# Tuning a minibinder against an Adhaeribacter NTF2 family protein

The target is a nuclear transport factor 2 (NTF2) family protein from Adhaeribacter.

Target sequence: MKKQRPIWAILLLLTSSCFNLRDPETPKPETVSEWTSPTQPEILIGNFSNAVRSLNVSVYDRCFTSSFRFLPDPATQGASTFLFQNWSVPEERDYFNGLKNKSAGNARNVLELTKTRENFFTPDSLEQFYKYKLQTSQTDTALQSHNFTGQMRLILTRRNTEWKIARWEDSRENQTCWSDLKKYCIAR

Starting binder, 68 residues: NQELQDMMEQLRNLMDRFLNQGPGSLESLMQFLEMQMERMMKYAKNEEEAREVMELYMEYMERLERRQ

Backbone model:
Amino acid sequence: MKKQRPIWAILLLLTSSCFNLRDPETPKPETVSEWTSPTQPEILIGNFSNAVRSLNVSVYDRCFTSSFRFLPDPATQGASTFLFQNWSVPEERDYFNGLKNKSAGNARNVLELTKTRENFFTPDSLEQFYKYKLQTSQTDTALQSHNFTGQMRLILTRRNTEWKIARWEDSRENQTCWSDLKKYCIAR
Amino acid sequence: NQELQDMMEQLRNLMDRFLNQGPGSLESLMQFLEMQMERMMKYAKNEEEAREVMELYMEYMERLERRQ
């Protein structure tokens, strides 16, 4: 008759060892404190804004649907048509990583969003318009401005109780806009 | 509280449109109504206003339940 007690004891020790040897599931305070389940559009925009301000790539990436598309300001697109032709999640992630890499390790951005319009298409989809003022702290002097202004049109969709950004259309106001920042950061 | 009254009027318009035109499932409409109730409760400044929000929520929830 096989003794099963040693097998169970070994399994318990192995699981305890794996738990003690691996502490990767200890949440980084930055990531945990900045993500709140986006059961409302305002919570999603809060998560997005906090990620932009803190340069938190993991939280930023979670804000977008898998089918996400970005449409740049027409002037920026005209100067770089091919770059923005099919801008989706990979390009959005690469741009934001580029921005983080051009910033000091403890850098923070200043972002002001003012909602100017909201319209629900269905119970699970809406558009929101924001005026934005973004001030970045990148250390690279090649970019002429650290201030970006414009308007963003967002399409938000709900799936499994969570709101995410499905579409982002940028429009320039008076100066450099978010599309110019994306062009700068993704190219380098 | 004009902001709350504007929100309540918009909710009536949206719910009436969705119920008449039929976009979304019953579950999606109930979740939408619950989300809107939560939004309006943040703007309610006293018990009377919170009661008004709850009454609007219950009115539409009953209409949704009758459609089952």

The site centres on target strand residues F120, F121 and T122 and the adjoining loop residues P123 and D124. Around them lie the target's Q40, P41 and W163 and its charged E42, K115, E118 and R158. The binder meets this surface with helix 1, helix 2 and the loop between them.

All structures and binding effects here are computed predictions, not experimental measurements. Each trial makes substitutions in the incumbent, the best binder so far, and is judged against it.

## Trial 1: P23W/F32I/R39N

Binder loop residue P23 rests on target T122. In helix 2, F32 lies against target F120 and P123, while R39 forms salt bridges with target E42 and E118. Would P23W/F32I/R39N be predicted to mature affinity?

Result: No, it erodes predicted affinity severely, and no reliable pose emerges. Losing the aromatic ring or the salt bridges could be responsible, but neither loss is tested alone.

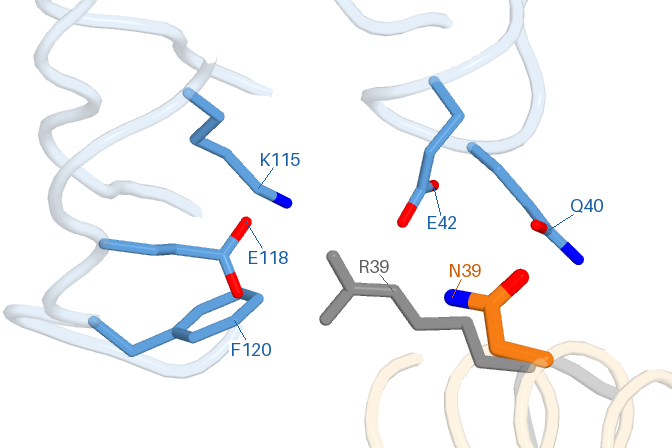
R39N overlaid on the incumbent's pose, with the old side chain gray, the new one orange and target Q40, E42, K115, E118 and F120 blue. Here and below, any dashes link polar atoms that lie close in one sampled model; the text counts only contacts that most of the models share.

## Trial 2: R17K/L29F/F32W

R17 in helix 1 hydrogen-bonds to the backbone of target F120. L29 and F32 in helix 2 both meet target P123. What happens to predicted affinity when R17K/L29F/F32W is introduced?

Result: Predicted affinity falls steeply, leaving the binder's placement uncertain. Each substitution keeps its charge or hydrophobicity, which suggests that size and shape matter here.

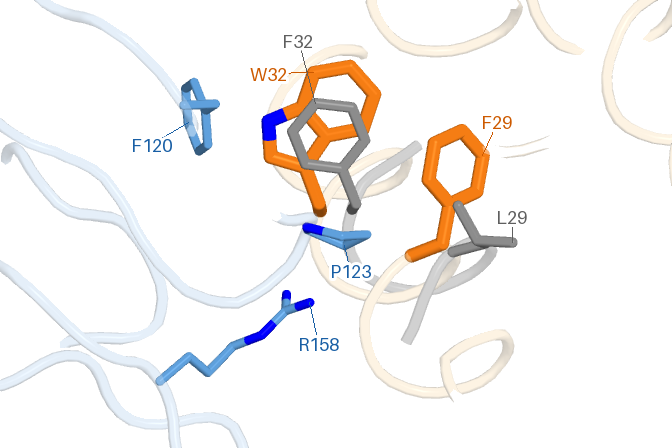
F32W and L29F overlaid on the incumbent's pose, with target F120, P123 and R158.

## Trial 3: L14Q/F32M/E38S

L14 in helix 1 joins F32 against target F120, and E38 in helix 2 hydrogen-bonds to target Q40. Is L14Q/F32M/E38S harmful or helpful?

Result: Very harmful, the prediction suggests, with no dependable pose. A polar glutamine and a flexible methionine may cover the target's phenylalanine poorly.

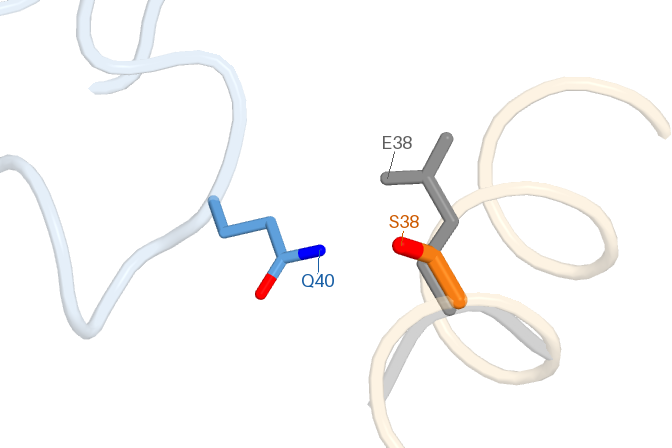
E38S overlaid on the incumbent's pose, with target Q40.

## Trial 4: Q10M/F18I/L29V

In helix 1, Q10 grazes target E118 and F18 lies across target F121, T122 and P123. Binder L29 meets the same proline. Would Q10M/F18I/L29V be expected to mature affinity?

Result: No, expected affinity erodes sharply, and the binder cannot be placed with confidence. The smaller, beta-branched isoleucine and valine may fall short of the target loop.

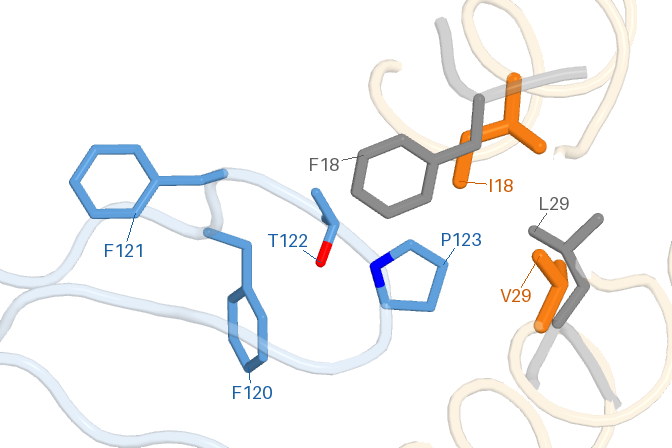
F18I and L29V overlaid on the incumbent's pose, with target F120, F121, T122 and P123.

## Trial 5: F18W/M35L/E38R

Binder F18 covers target F121 through P123. In helix 2, M35 nestles against target Q40, P41, F120 and W163, and E38 hydrogen-bonds to target Q40. What happens to modelled affinity with F18W/M35L/E38R?

Result: Modelled affinity rises, and this variant becomes the incumbent. In a shifted pose, W18 covers target F120, T122 and P123, L35 keeps the methionine's partners except target W163, and R38 only brushes target Q40. Binder E27 gains a salt bridge to target R158, while L14 and R17 largely let go of target F120. The broader ring or the new charge pair may outweigh the losses, though no single substitution can be credited.

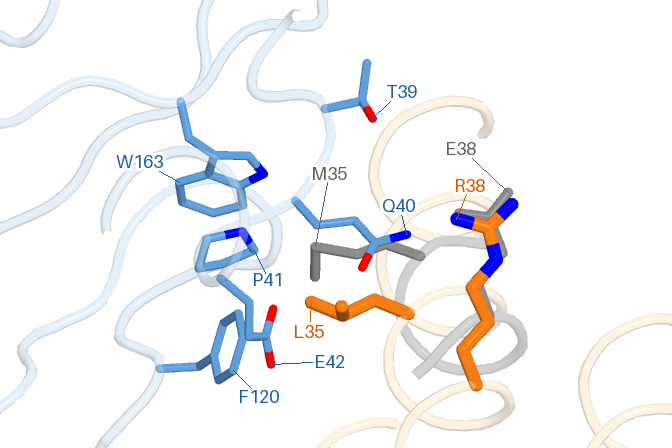
M35L and E38R with target T39, Q40, P41, E42, F120 and W163.

## Trial 6: L14R/R38K/R39E

Binder L14 and R38 now skim target F120 and Q40, respectively. R39 still pairs with target E42 and E118, close to the target's like-charged K115. Is L14R/R38K/R39E harmful or helpful?

Result: Strongly harmful in the prediction, which offers no trustworthy pose. Reversing the charge at 39 probably turns attraction to the target's glutamates into repulsion.

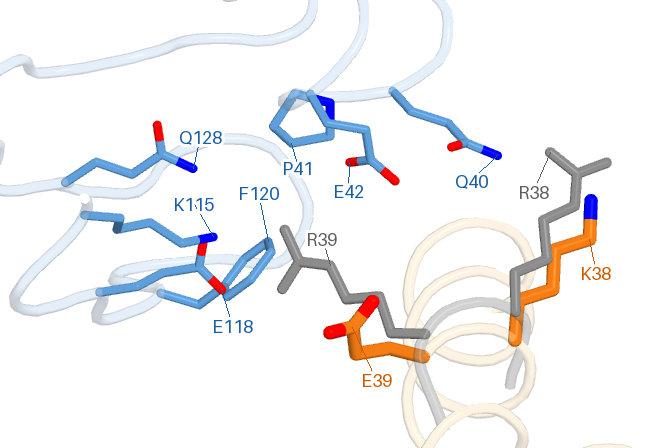
R39E and R38K with target Q40, E42, K115 and E118.

## Trial 7: G24H/Y43L/K45E

Binder loop residue G24 scarcely reaches target P123. Y43 in helix 2 and K45 in the following loop make no lasting target contact. Would G24H/Y43L/K45E be predicted to mature affinity?

Result: Yes, it matures predicted affinity, and all three substitutions join the incumbent. H24 settles against target T122 and P123, while L43 and E45 stay off the interface. A ring filling space that glycine left empty is a plausible cause, though the other substitutions could help indirectly.

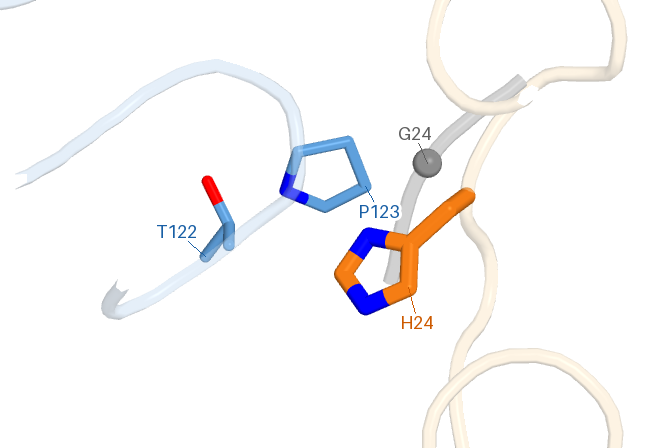
G24H with target T122 and P123.

## Trial 8: F32V/L35I/Q36E

Along helix 2, F32 contacts target F120 and P123, L35 contacts target Q40, P41 and F120, and Q36 grazes target F120. What happens to computed affinity with F32V/L35I/Q36E?

Result: Computed affinity falls a long way, and the pose is unresolved. Beta-branched residues may fit this patch badly and also destabilize the helix.

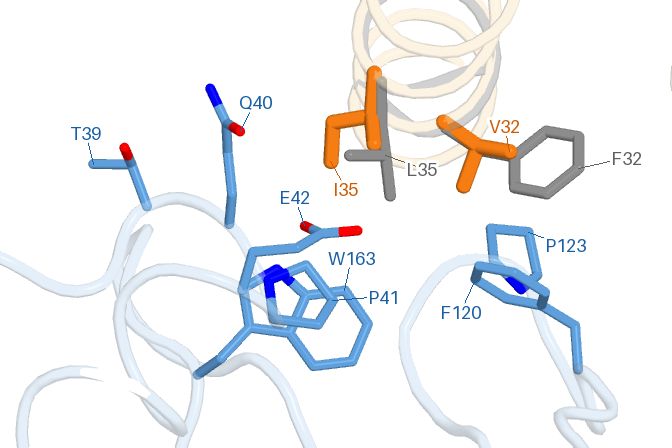
L35I and F32V overlaid on the incumbent's pose, with target Q40, P41, F120 and P123.

## Trial 9: Q31G/L35M/K42N

In helix 2, Q31 leans on target R158, L35 sits against target Q40, P41 and F120, and K42 has no steady partner. Is Q31G/L35M/K42N harmful or helpful?

Result: Neither, apparently: predicted affinity is about the same, so the incumbent stays. M35 reaches target W163 and binder Q36 closes on target F120, but G31 hardly meets target R158 and binder E27 loses its salt bridge. The gains and losses may cancel.

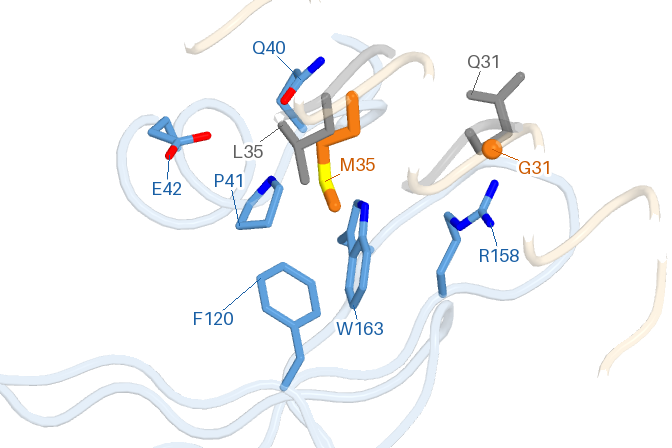
L35M and Q31G with target Q40, P41, F120, R158 and W163.

## Trial 10: W18F/H24V/R39H

Binder W18 and H24 share target T122 and P123, while R39 pairs with target E42 and E118. Would W18F/H24V/R39H be expected to mature affinity?

Result: No, it erodes expected affinity heavily, with no credible pose. Histidine is short and mostly uncharged, so it probably cannot sustain arginine's salt bridges. The smaller residues at 18 and 24 may add to the loss.

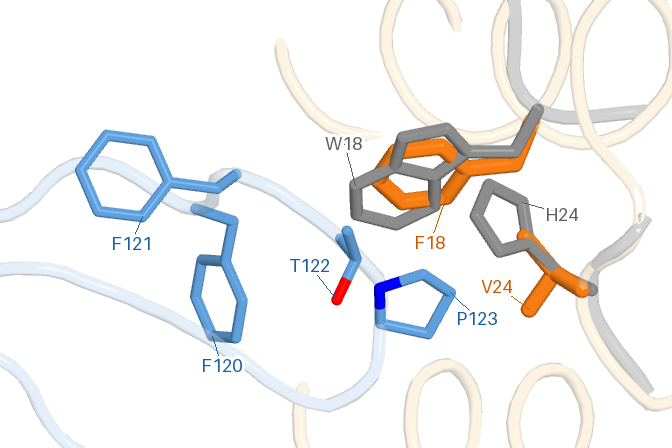
W18F and H24V overlaid on the incumbent's pose, with target F120, F121, T122 and P123.

## Trial 11: S28D/Q31W/R38Y

In helix 2, S28 hydrogen-bonds to target D124, Q31 rests on target R158, and R38 brushes target Q40. What happens to predicted affinity with S28D/Q31W/R38Y?

Result: Predicted affinity falls sharply, and the binder finds no clear placement. D28 would face the target's aspartate, plausibly exchanging a hydrogen bond for repulsion, and the new rings may cause crowding.

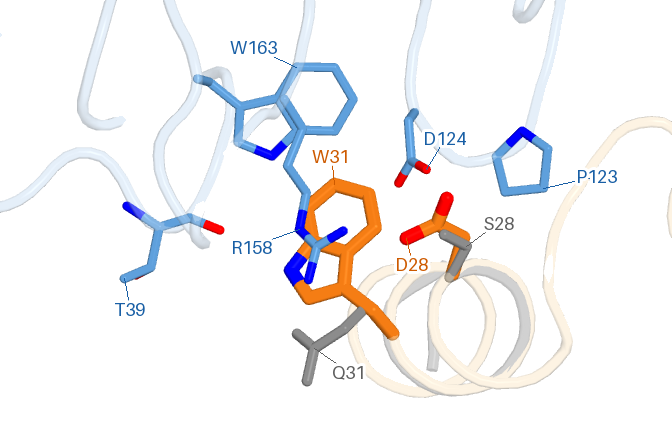
Q31W and S28D overlaid on the incumbent's pose, with target D124, R158 and W163.

## Trial 12: W18F/Q36F/R38E

Binder W18 spans target F120, T122 and P123, while Q36 and R38 lightly touch target F120 and Q40, respectively. Is W18F/Q36F/R38E harmful or helpful?

Result: Very harmful, as modelled, with no reliable pose. Both variants that restore F18 fare badly, hinting that the incumbent depends on tryptophan. However, the starting binder docks with F18, so the accompanying substitutions may matter too.

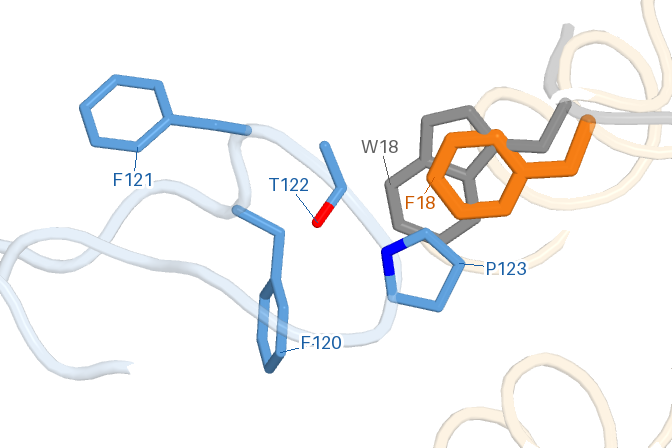
W18F overlaid on the incumbent's pose, with target F120, F121, T122 and P123.

## Trial 13: L29K/Q31H/Q36M

On helix 2, L29 presses against target P123, Q31 lies on target R158, and Q36 skims target F120. Would L29K/Q31H/Q36M be predicted to mature affinity?

Result: No, it erodes predicted affinity. H31 stays against target R158 and hydrogen-bonds to it and to target W163, but K29 nearly loses target P123 and M36 remains marginal. Hydrophobic cover of the proline may be worth more than the added bonds.

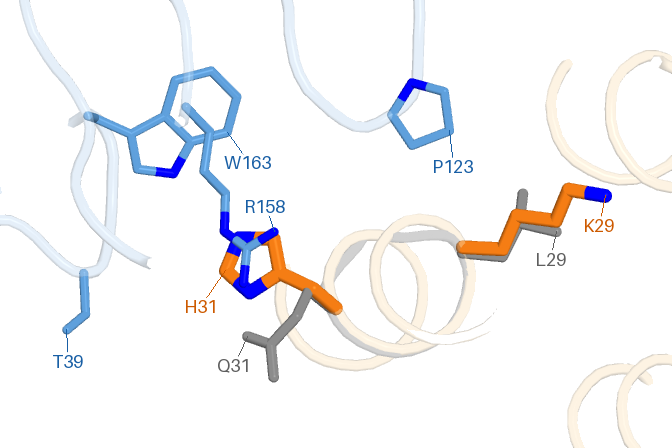
Q31H and L29K with target T39, P123, R158 and W163.

## Trial 14: Q10L/L14V/L29F

Q10 and L14 in helix 1 just reach target E118 and F120, respectively, and L29 sits on target P123. What happens to modelled affinity with Q10L/L14V/L29F?

Result: Modelled affinity falls greatly. The pose moves, L10 and V14 have no steady partners, F29 still meets target P123, and binder W18 gains target F121. These contacts do not readily explain so large a drop.

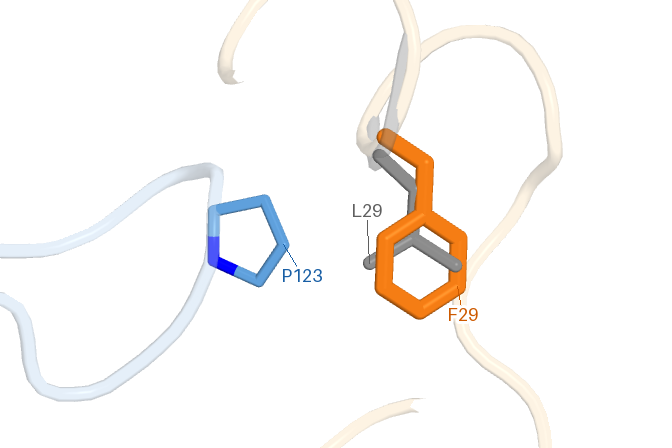
L29F with target P123, the incumbent overlaid on the new pose.

## Trial 15: R17D/Q31E/R39Y

Binder R17 grazes target F120, Q31 contacts target R158, and R39 bridges target E42 and E118. Is R17D/Q31E/R39Y harmful or helpful?

Result: Severely harmful, by prediction, and the pose is uncertain. Tyrosine cannot form salt bridges, and a more negative binder probably suits the target's glutamates poorly.

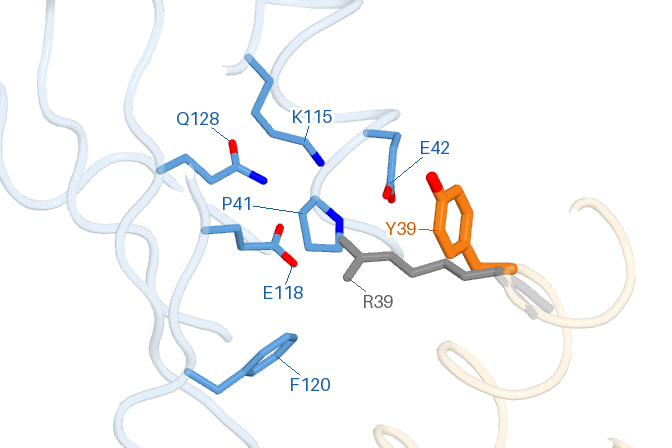
R39Y overlaid on the incumbent's pose, with target E42, K115, E118 and F120.

## Trial 16: H24T/E27W/Q31Y

Binder loop residue H24 covers target T122 and P123. In helix 2, E27 forms a salt bridge with target R158, which binder Q31 also contacts. Would H24T/E27W/Q31Y be expected to mature affinity?

Result: No, expected affinity erodes. In a shifted pose, Y31 lies against target R158 and W163 and hydrogen-bonds to target W163 and the backbone of target T39. However, W27 only brushes target R158, T24 keeps just target P123, and binder L29 leaves that proline. The lost salt bridge and loop packing seem to outweigh the gains.

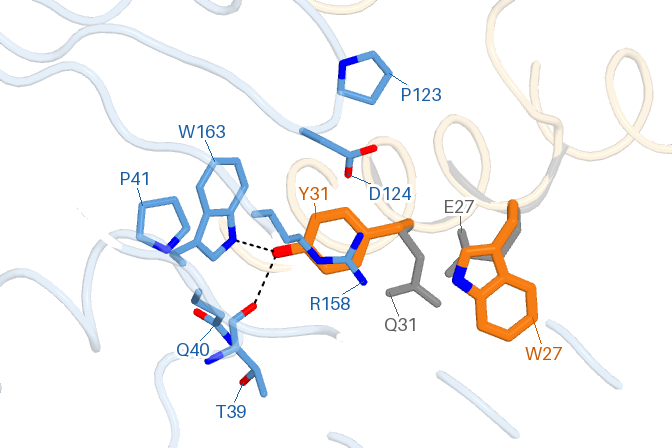
Q31Y and E27W with target T39, P123, R158 and W163, the incumbent overlaid on the new pose.

## Trial 17: E27D/F32L/R39S

Along helix 2, E27 pairs with target R158, F32 covers target F120 and P123, and R39 pairs with target E42 and E118. What happens to computed affinity with E27D/F32L/R39S?

Result: Computed affinity falls steeply, without a dependable pose. All three side chains shrink and may no longer reach their partners, and serine also lacks arginine's charge.

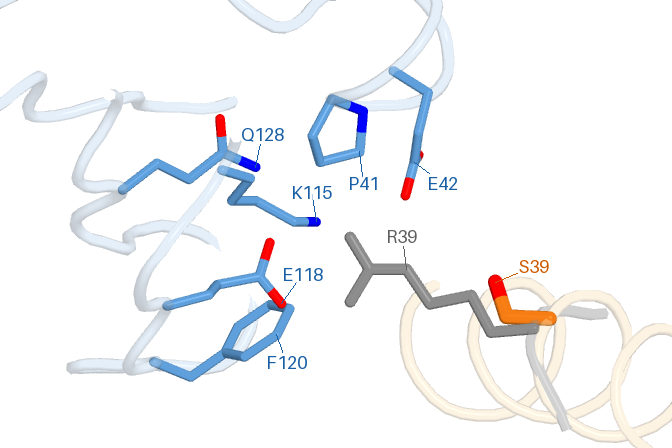
R39S overlaid on the incumbent's pose, with target E42, K115, E118 and F120.

## Trial 18: H24R/Q31Y/R38S

Binder H24 rests on target T122 and P123, Q31 meets target R158, and R38 skims target Q40. Is H24R/Q31Y/R38S harmful or helpful?

Result: Very harmful, the prediction indicates. The pose changes, with R24 hydrogen-bonding to the backbone of target L71, P72 and D170 and lying against target P74 and E169. Y31 and S38 have no steady partners, and binder L29 and L35 lose target P123 and F120, respectively. Contacts elsewhere apparently fail to replace this central packing.

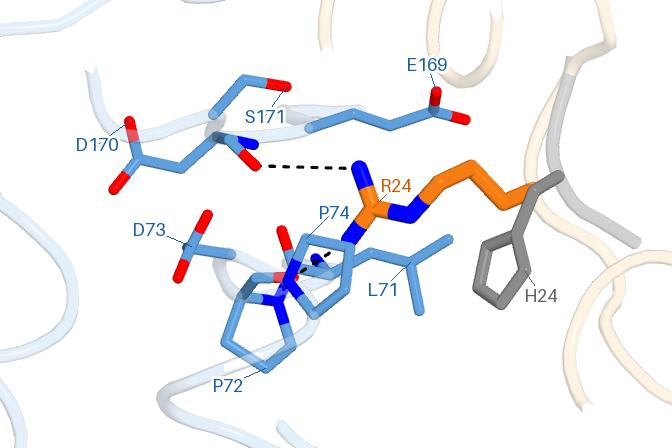
H24R with target L71, P72, P74, E169 and D170, the incumbent overlaid on the new pose.

## The final design and what the target wants

The best design comes from trial 7 and carries F18W/G24H/M35L/E38R/Y43L/K45E. It is predicted to bind better than the starting binder, and its interface is modelled with confidence.

Final sequence: NQELQDMMEQLRNLMDRWLNQGPHSLESLMQFLELQMRRMMKLAENEEEAREVMELYMEYMERLERRQ

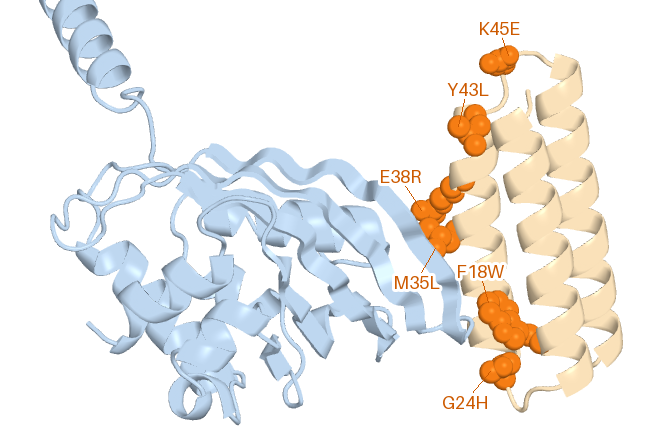
The final complex, with the target pale blue, the binder pale orange and side chains that differ from the start as orange spheres.

Because substitutions always come in groups, the preferences at single positions are inferences. The predictions favor hydrophobic cover over target F120 and P123, supplied by aromatic W18 and F32 and aliphatic L29 and L35, with methionine apparently tolerated at 35. Binder H24 extends the interface along target T122 and P123.

Around that core, they favor complementary polar side chains: a long, positive R39 for target E42 and E118, an acidic E27 for target R158, and a small hydrogen-bonding S28 for target D124. Binder Q31 also contacts target R158 but seems less essential.

The predictions argue against replacing binder L29, F32 or R39, since every variant that does so loses ground. They also disfavor shrinking W18, placing acids opposite the target's acids, and gaining peripheral hydrogen bonds at the cost of packing against target F120 and P123.